Scientist: The target is a PadR family transcriptional regulator from the Terrabacteria group: MISSDGIRGYNDVIILSVLSEGDSYGYAISKRIREVTEELYVIKETTLYSAFNRLEKNGLIQPYPGEVTHGKKRTYYRITEVGKTFLTDKRLEWQQTKEVVNRFMKEG

The starting nanobody, numbered sequentially along its chain, is: QVQLVESGGGLVQPGGSLRLSCAASGFTFDSTYITFTGWFRQAPGQGLEAVAAIFRFNGRRYYADSVKGRFTISRDNSKNTLYLQMNSLRAEDTAVYYCAAIVTDEYSLFLVESYWGQGTLVTVSS

This is the structural model for those sequences.
């Protein structure tokens, strides 16, 4: 299980990665993070919605009203085109970060 | 202190051109902690729209579909200034244009933070 301090700086790109698979909403995004990480990371609701606010204000995601589900209307989020470009750039940066760190952490 | 200052907005007729400038102080546009720098706009009653951006890694450029072929983003690192050349302007380009730098938080490589200018009004009207 990863500590919250160890993952904190990655929440924005994790959420963008889920949304790059398709539009989604809060509960489904949280569930997807648990599925992809095999329960290693369970994002807290407050953390998730704080990140939505930050990503929306920076133009990386957009909310929209979704279809009624179980009698309720849900807020859906989509990654914007600039958000996709941001995610691609961060993925390339991550590969470089891994290369640098691995030169000191190898032999595992 | 970090500042972004836009200039070059104004009133222009349809089909005309404007060049926006954004001077930065307190940081340089080629800094390694910047993910992208660019222009956003907000028209009355509309949300914020990314117009054009330059990404740090590979120098890749983004343009909104609505401005492709008409707008060109550029950067002069020696003057620490970002530009937006806007050609063939249309009434729908009327908006407040903001310069922004989207950055990594000093404590995290991937947490989004940003610096924004005050905005410059562009009005396209007959």
């Amino acid at each position: 299980m990863i500590s919250s301090d160890g993952i904190r700086g990655y929440n924005d790109v994790i959420i963008l990665s889920v949304l790059s698979e398709g539009d989604s909403y809060g509960y489904a995004i949280s569930k997807r993070i648990r599925e992809v990480t095999e329960e290693l990371y369970v994002i807290k609701e407050t953390t998730l919605y704080s990140a939505f606010n930050r990503l929306e204000k920076n133009g990386l995601i957009q909310p929209y009203p979704g279809e009624v589900t179980h009698g309720k209307k849900r807020t859906y989020y989509r990654i914007t085109e600039v958000g996709k470009t941001f995610l691609t750039d961060k993925r390339l940066e991550w590969q470089q970060t891994k290369e640098v760190v691995n030169r000191f952490m190898k032999e595992g | 202190q970090v500042q972004l200052v836009e200039s070059g907005g104004g009133l222009v007729q349809p089909g005309g051109s404007l060049r926006l400038s954004c001077a930065a102080s307190g940081f340089t546009f080629d800094s390694t902690y910047i993910t992208f720098t660019g222009w956003f706009r907000q028209a009355p009653g509309q949300g914020l729209e990314a117009v054009a951006a330059i990404f740090r890694f590979n120098g890749r450029r983004y343009y909104a579909d609505s401005v492709k072929g008409r707008f060109t983003i550029s950067r002069d690192n020696s003057k620490n200034t970002l530009y937006l050349q806007m050609n063939s302007l249309r009434a729908e380009d009327t908006a407040v244009y903001y310069c922004a730098a989207i950055v990594t938080d000093e404590y995290s490589l991937f947490l989004v933070e940003s610096y924004w200018g005050q905005g410059t009004l562009v009005t396209v009207s007959s």

All structures here, and all judgments that a change strengthens, weakens or preserves binding, are computed rather than measured.

What is the expected binding outcome of the first trial, T35D in the nanobody's CDR1?

Colleague: Probably unchanged binding, so the starting design remains the parent, the best design so far. It has no reliable placement on the target, so T35's contacts are unknown. D35 rests against target F86 and forms a salt bridge with K90, but repulsion from nearby E93 may offset that attraction.

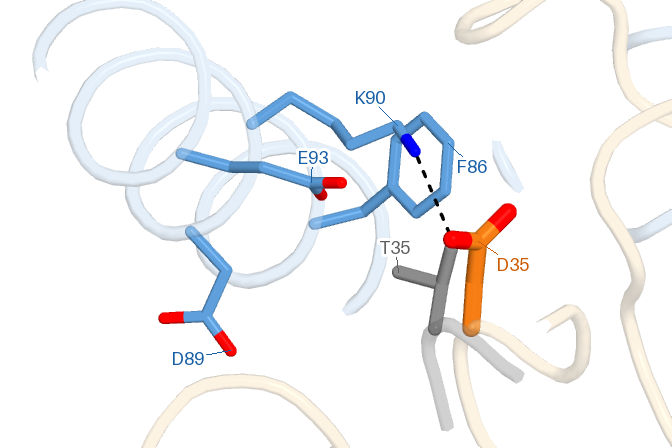
T35D near target F86, D89, K90 and E93, with the old side chain gray, the new one orange and target residues blue. Throughout, dashed lines are the polar contacts of just the one model drawn; a bond that most other predictions lack is treated as absent in the text.

Scientist: Would F57I in CDR2 disrupt binding?

Colleague: Yes, predicted binding weakens. An aromatic ring gives way to a smaller, branched side chain, but neither version docks convincingly, so contacts cannot explain the loss.

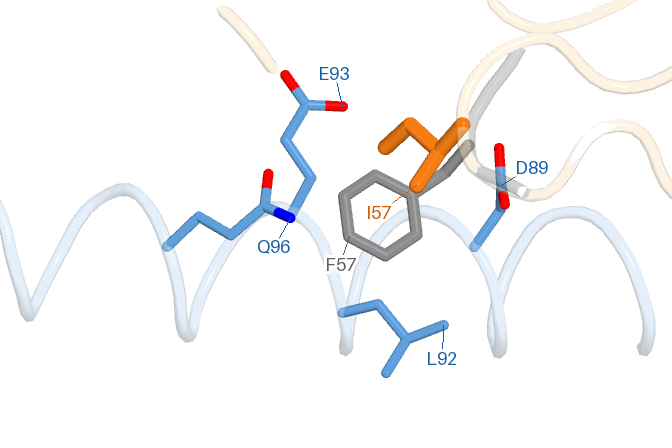
F57I with target D89, L92, E93 and Q96.

Scientist: Is T35A expected to enhance or reduce affinity?

Colleague: It is expected to do neither. Removing threonine's hydroxyl and methyl groups has little apparent cost, though the nanobody's placement remains uncertain.

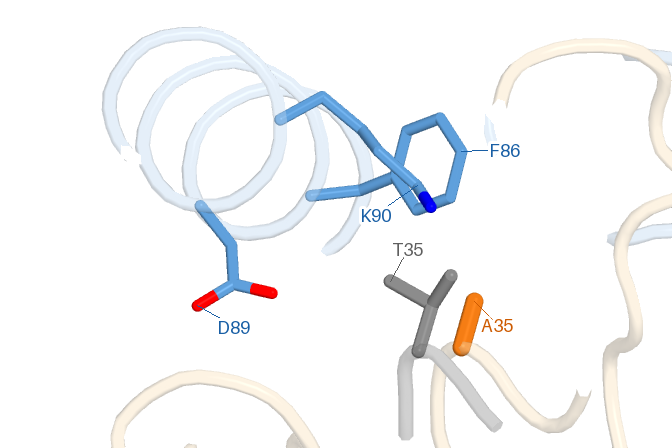
T35A with target F86, D89 and K90.

Scientist: Does F57K retain, exceed or fall short of the parent's binding?

Colleague: It falls short in the prediction. Lysine puts a flexible, charged chain in place of a hydrophobic ring, with no dependable structure to show what either touches.

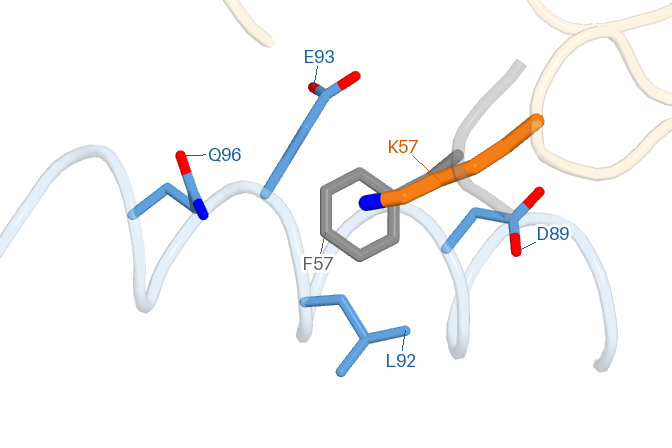
F57K with target D89, L92, E93 and Q96.

Scientist: What's F57M likely to do to binding?

Colleague: Likely nothing. The docking is still unresolved, but methionine, being both hydrophobic and pliable, may stand in for phenylalanine better than isoleucine or lysine does.

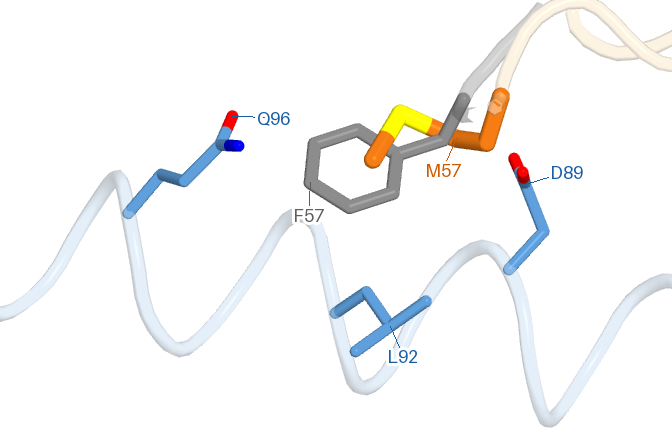
F57M with target D89, L92 and Q96.

Scientist: Is F36A in CDR1 a favourable change?

Colleague: No, it is predicted to be unfavourable. Removing the ring could cost packing within the nanobody or against the target; the models are too uncertain to say.

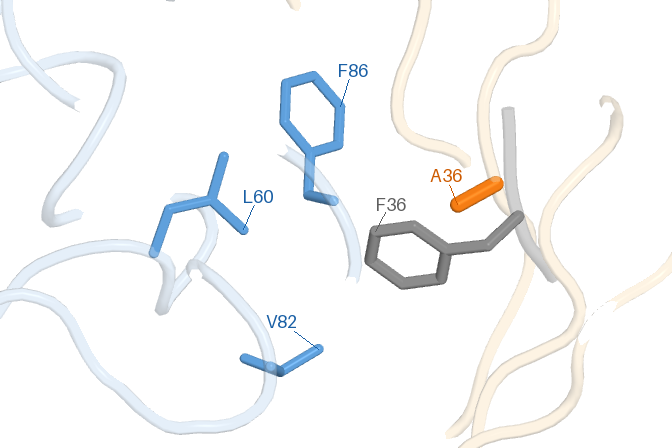
F36A with target L60, V82 and F86.

Scientist: What outcome is expected from T35M?

Colleague: Probably diminished binding. There are no trustworthy contacts to compare, but since aspartate and alanine are tolerated here, methionine may be too long.

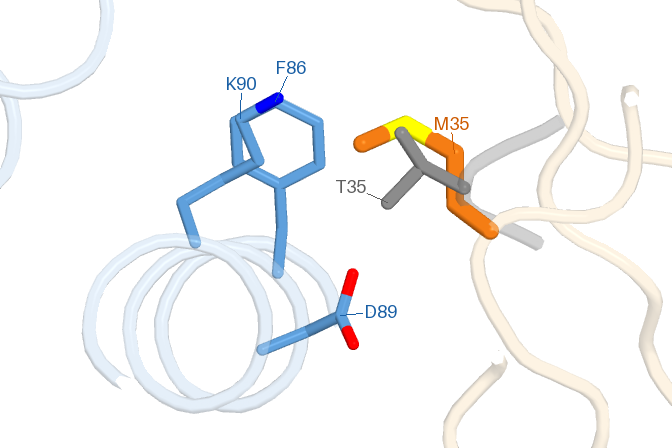
T35M with target F86, D89 and K90.

Scientist: Would L111E in CDR3 disrupt binding?

Colleague: No, modelled binding looks undisturbed. Unlike the leucine, E111 can be placed: it lies against target R54, forms a salt bridge with it, and makes a backbone-to-backbone hydrogen bond with G9. These contacts bring no clear gain, so the starting design is still the parent.

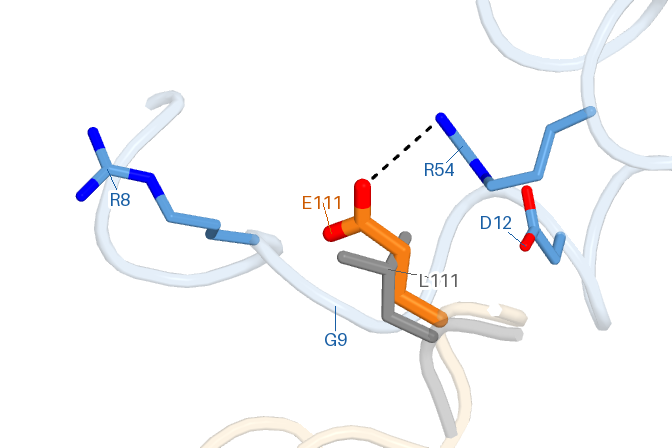
L111E with target R8, G9, D12 and R54.

Scientist: Is L111I expected to enhance or reduce affinity?

Colleague: It is expected to enhance it, and this variant becomes the parent. The nanobody now has a credible placement, with I111 against target R54, N58 and F86 and its backbone hydrogen-bonded to D12. Isoleucine branches closer to the backbone than leucine or glutamate, which may help shape the loop to this surface.

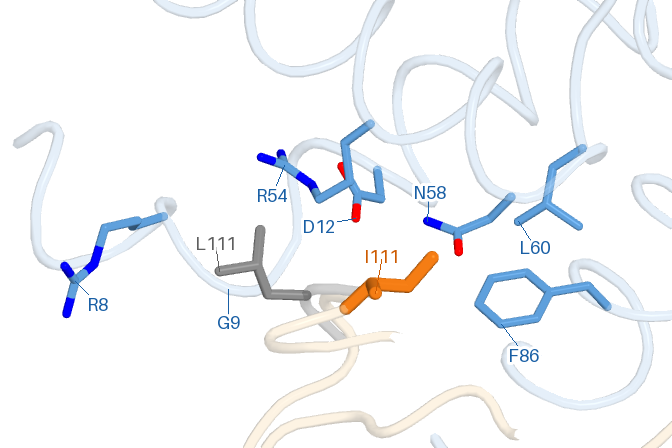
L111I with target D12, R54, N58 and F86 among its neighbours.

Scientist: Does L109F, also in CDR3, retain, exceed or fall short of this parent's binding?

Colleague: It is predicted to exceed it by a wide margin, and is carried forward. L109 already touches target Y10, V13 and K90 and shares a backbone hydrogen bond with G9. F109 keeps all of that and also reaches E93 and W94, suggesting that the ring fills this partly aromatic site more completely. The gain comes despite the loss of nanobody T104's hydrogen bond to target K90 and I111's contact with target N58.

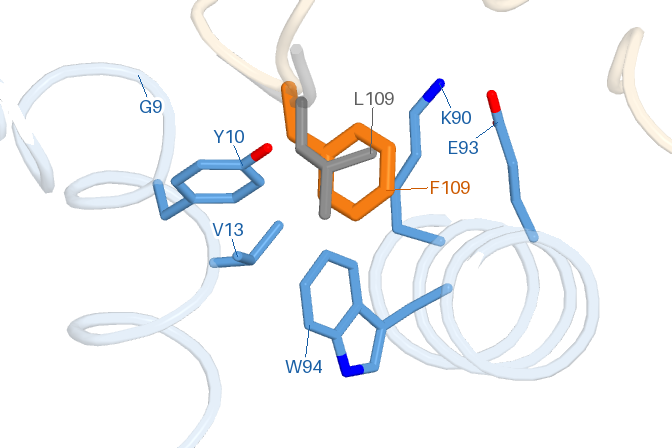
L109F with target G9, Y10, V13, K90, E93 and W94.

Scientist: What's S114D in CDR3 likely to do to binding?

Colleague: Likely diminish it sharply, so serine stays. S114 hydrogen-bonds to target N58. Aspartate loses that bond, instead pressing against K57 and N58 and forming a salt bridge with K57. The small hydroxyl may suit this helix better than a carboxylate, which is costly to strip of water and cannot donate a hydrogen bond.

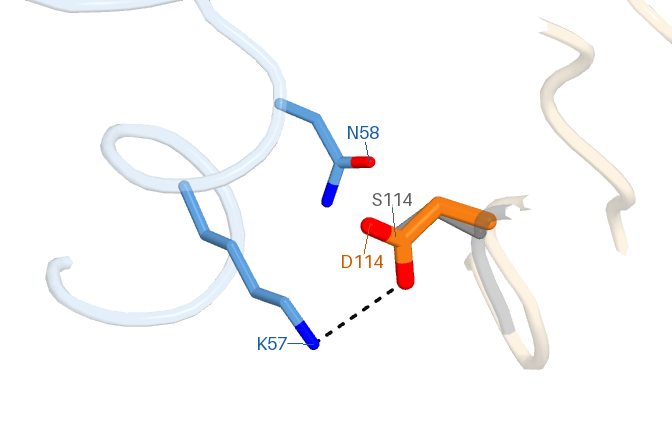
S114D with target K57 and N58.

Scientist: Is Y62R in CDR2 favourable?

Colleague: No, it is predicted to be strongly unfavourable. Tyrosine lies across E81, V82 and T85 on a target helix, whereas arginine touches only T85, to which it hydrogen-bonds. Nanobody R60 also loses contact with T85. Elsewhere, nanobody F40 gains target V82, and I111 gains target N58 and L60, but these apparently cannot replace the ring's broad coverage.

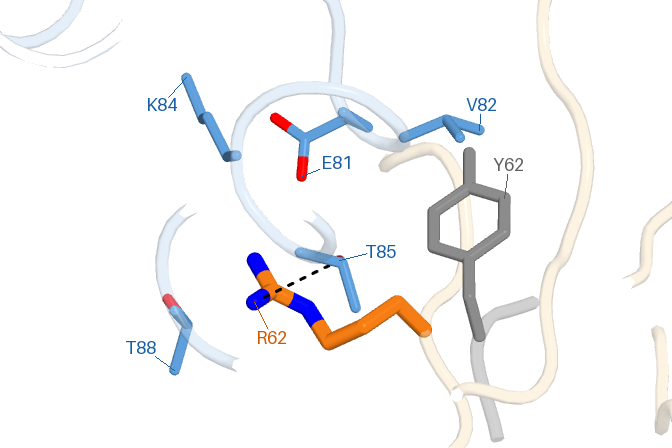
Y62R with target E81, V82, K84, T85 and T88.

Scientist: What is the expected outcome of N58S in the nanobody's CDR2?

Colleague: Probably improved binding, and the change joins the parent. The asparagine only grazes target D89 and L92, while serine hydrogen-bonds to D89 through both its backbone and its side chain. The shorter residue plausibly lets the loop settle against that carboxylate.

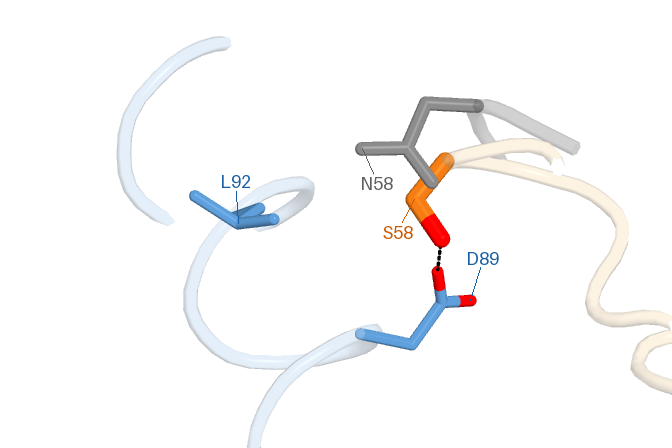
Nanobody N58S with target D89 and L92.

Scientist: Would I102F in CDR3 disrupt binding?

Colleague: Yes, computed binding falls. Both side chains touch target N58, but other contacts shift. Nanobody F110 gains packing against target D12, and I111 against target N58, yet they lose their respective backbone hydrogen bonds to G9 and D12. Nanobody F36 also loses target L60. The bulkier ring may push the loop out of alignment.

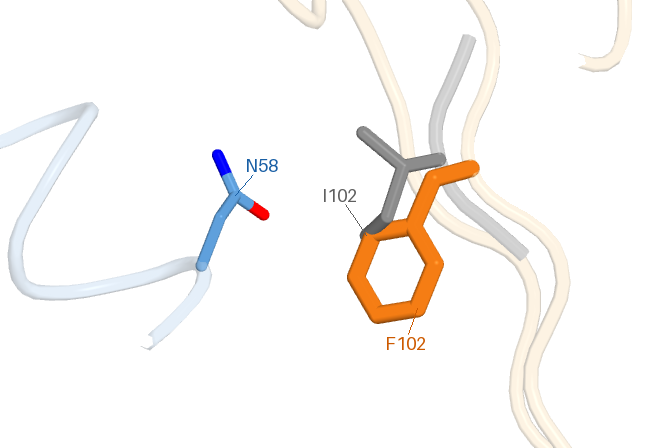
I102F with target N58.

Scientist: On the current parent, is T35A expected to enhance or reduce affinity?

Colleague: Neither is expected, and threonine stays. Its hydrogen bond to target K90 gives way to alanine's contact with F86. Nanobody F57 gains a backbone hydrogen bond to target D89, while Y62 loses target T85. These exchanges seem to balance.

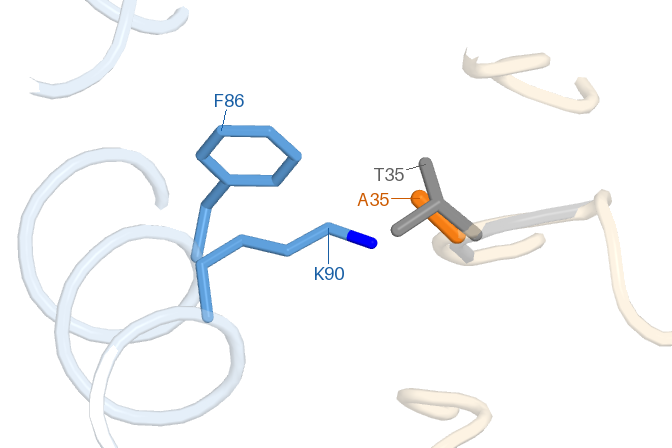
T35A with target F86 and K90.

Scientist: Does F110T in CDR3 retain, exceed or fall short of the parent's binding?

Colleague: It is predicted to retain it, so the parent stands. Both residues touch target G9 and R54 and share a backbone hydrogen bond with G9. Threonine adds hydrogen bonds to the backbone of R8 and G9, plus contact with D12. Nanobody T35 and T104 also gain target F86, and I111 gains target N58. The ring appears replaceable, though the extra contacts yield no clear benefit.

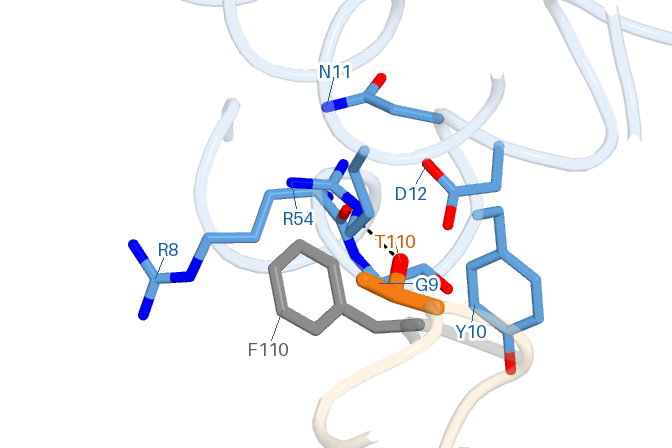
F110T with target R8, G9, Y10, N11, D12 and R54.

Scientist: What's T32S in CDR1 likely to do to binding?

Colleague: Likely nothing, and it is not kept. Neither residue makes lasting contact with the target, which probably explains why losing a methyl group matters so little.

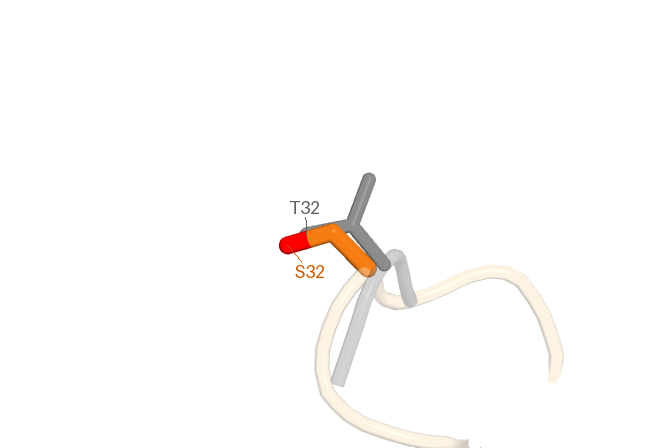
T32S, with no target residue close enough to draw.

Scientist: Which design is best overall?

Colleague: The one combining L111I, L109F and N58S. Its predicted binding is far better than the starting design's, and its interface is modelled with moderate confidence. Its sequence is: QVQLVESGGGLVQPGGSLRLSCAASGFTFDSTYITFTGWFRQAPGQGLEAVAAIFRFSGRRYYADSVKGRFTISRDNSKNTLYLQMNSLRAEDTAVYYCAAIVTDEYSFFIVESYWGQGTLVTVSS

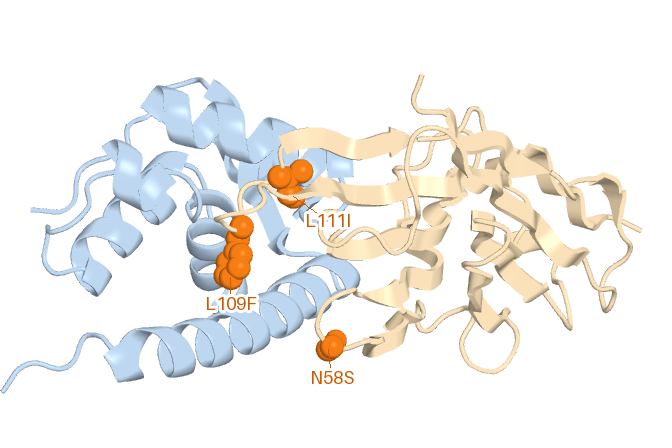
The final complex, with the target pale blue, the nanobody pale orange and the side chains that differ from the start as orange spheres.

Scientist: What does this target want from a binder?

Colleague: In CDR3, the predictions favour an aromatic ring at 109 reaching target Y10, V13 and W94, isoleucine at 111 against R54 and F86, and a backbone that hydrogen-bonds to G9 and D12. Beside target N58, they prefer isoleucine at 102 and serine's small hydroxyl at 114.

Along the target helix from E81 to Q96, they favour serine at nanobody position 58 for bonding to D89, tyrosine at 62, and phenylalanine at 57, where methionine is tolerated in the starting design. Nanobody F36 covers target L60 and F86 and seems worth keeping. Nanobody A50 and F55 also meet that helix, and S108 bonds to target G9, but these are untested.

Nanobody positions 32, 35 and 110 allow some smaller or polar replacements. The predictions argue against extra bulk at 35 or 102, alanine at 36, isoleucine at 57, and the charged residues tried at 57, 62 and 114. None of the changes that form a salt bridge improves predicted binding; the gains appear to come from better-fitting hydrophobic side chains and well-placed hydrogen bonds.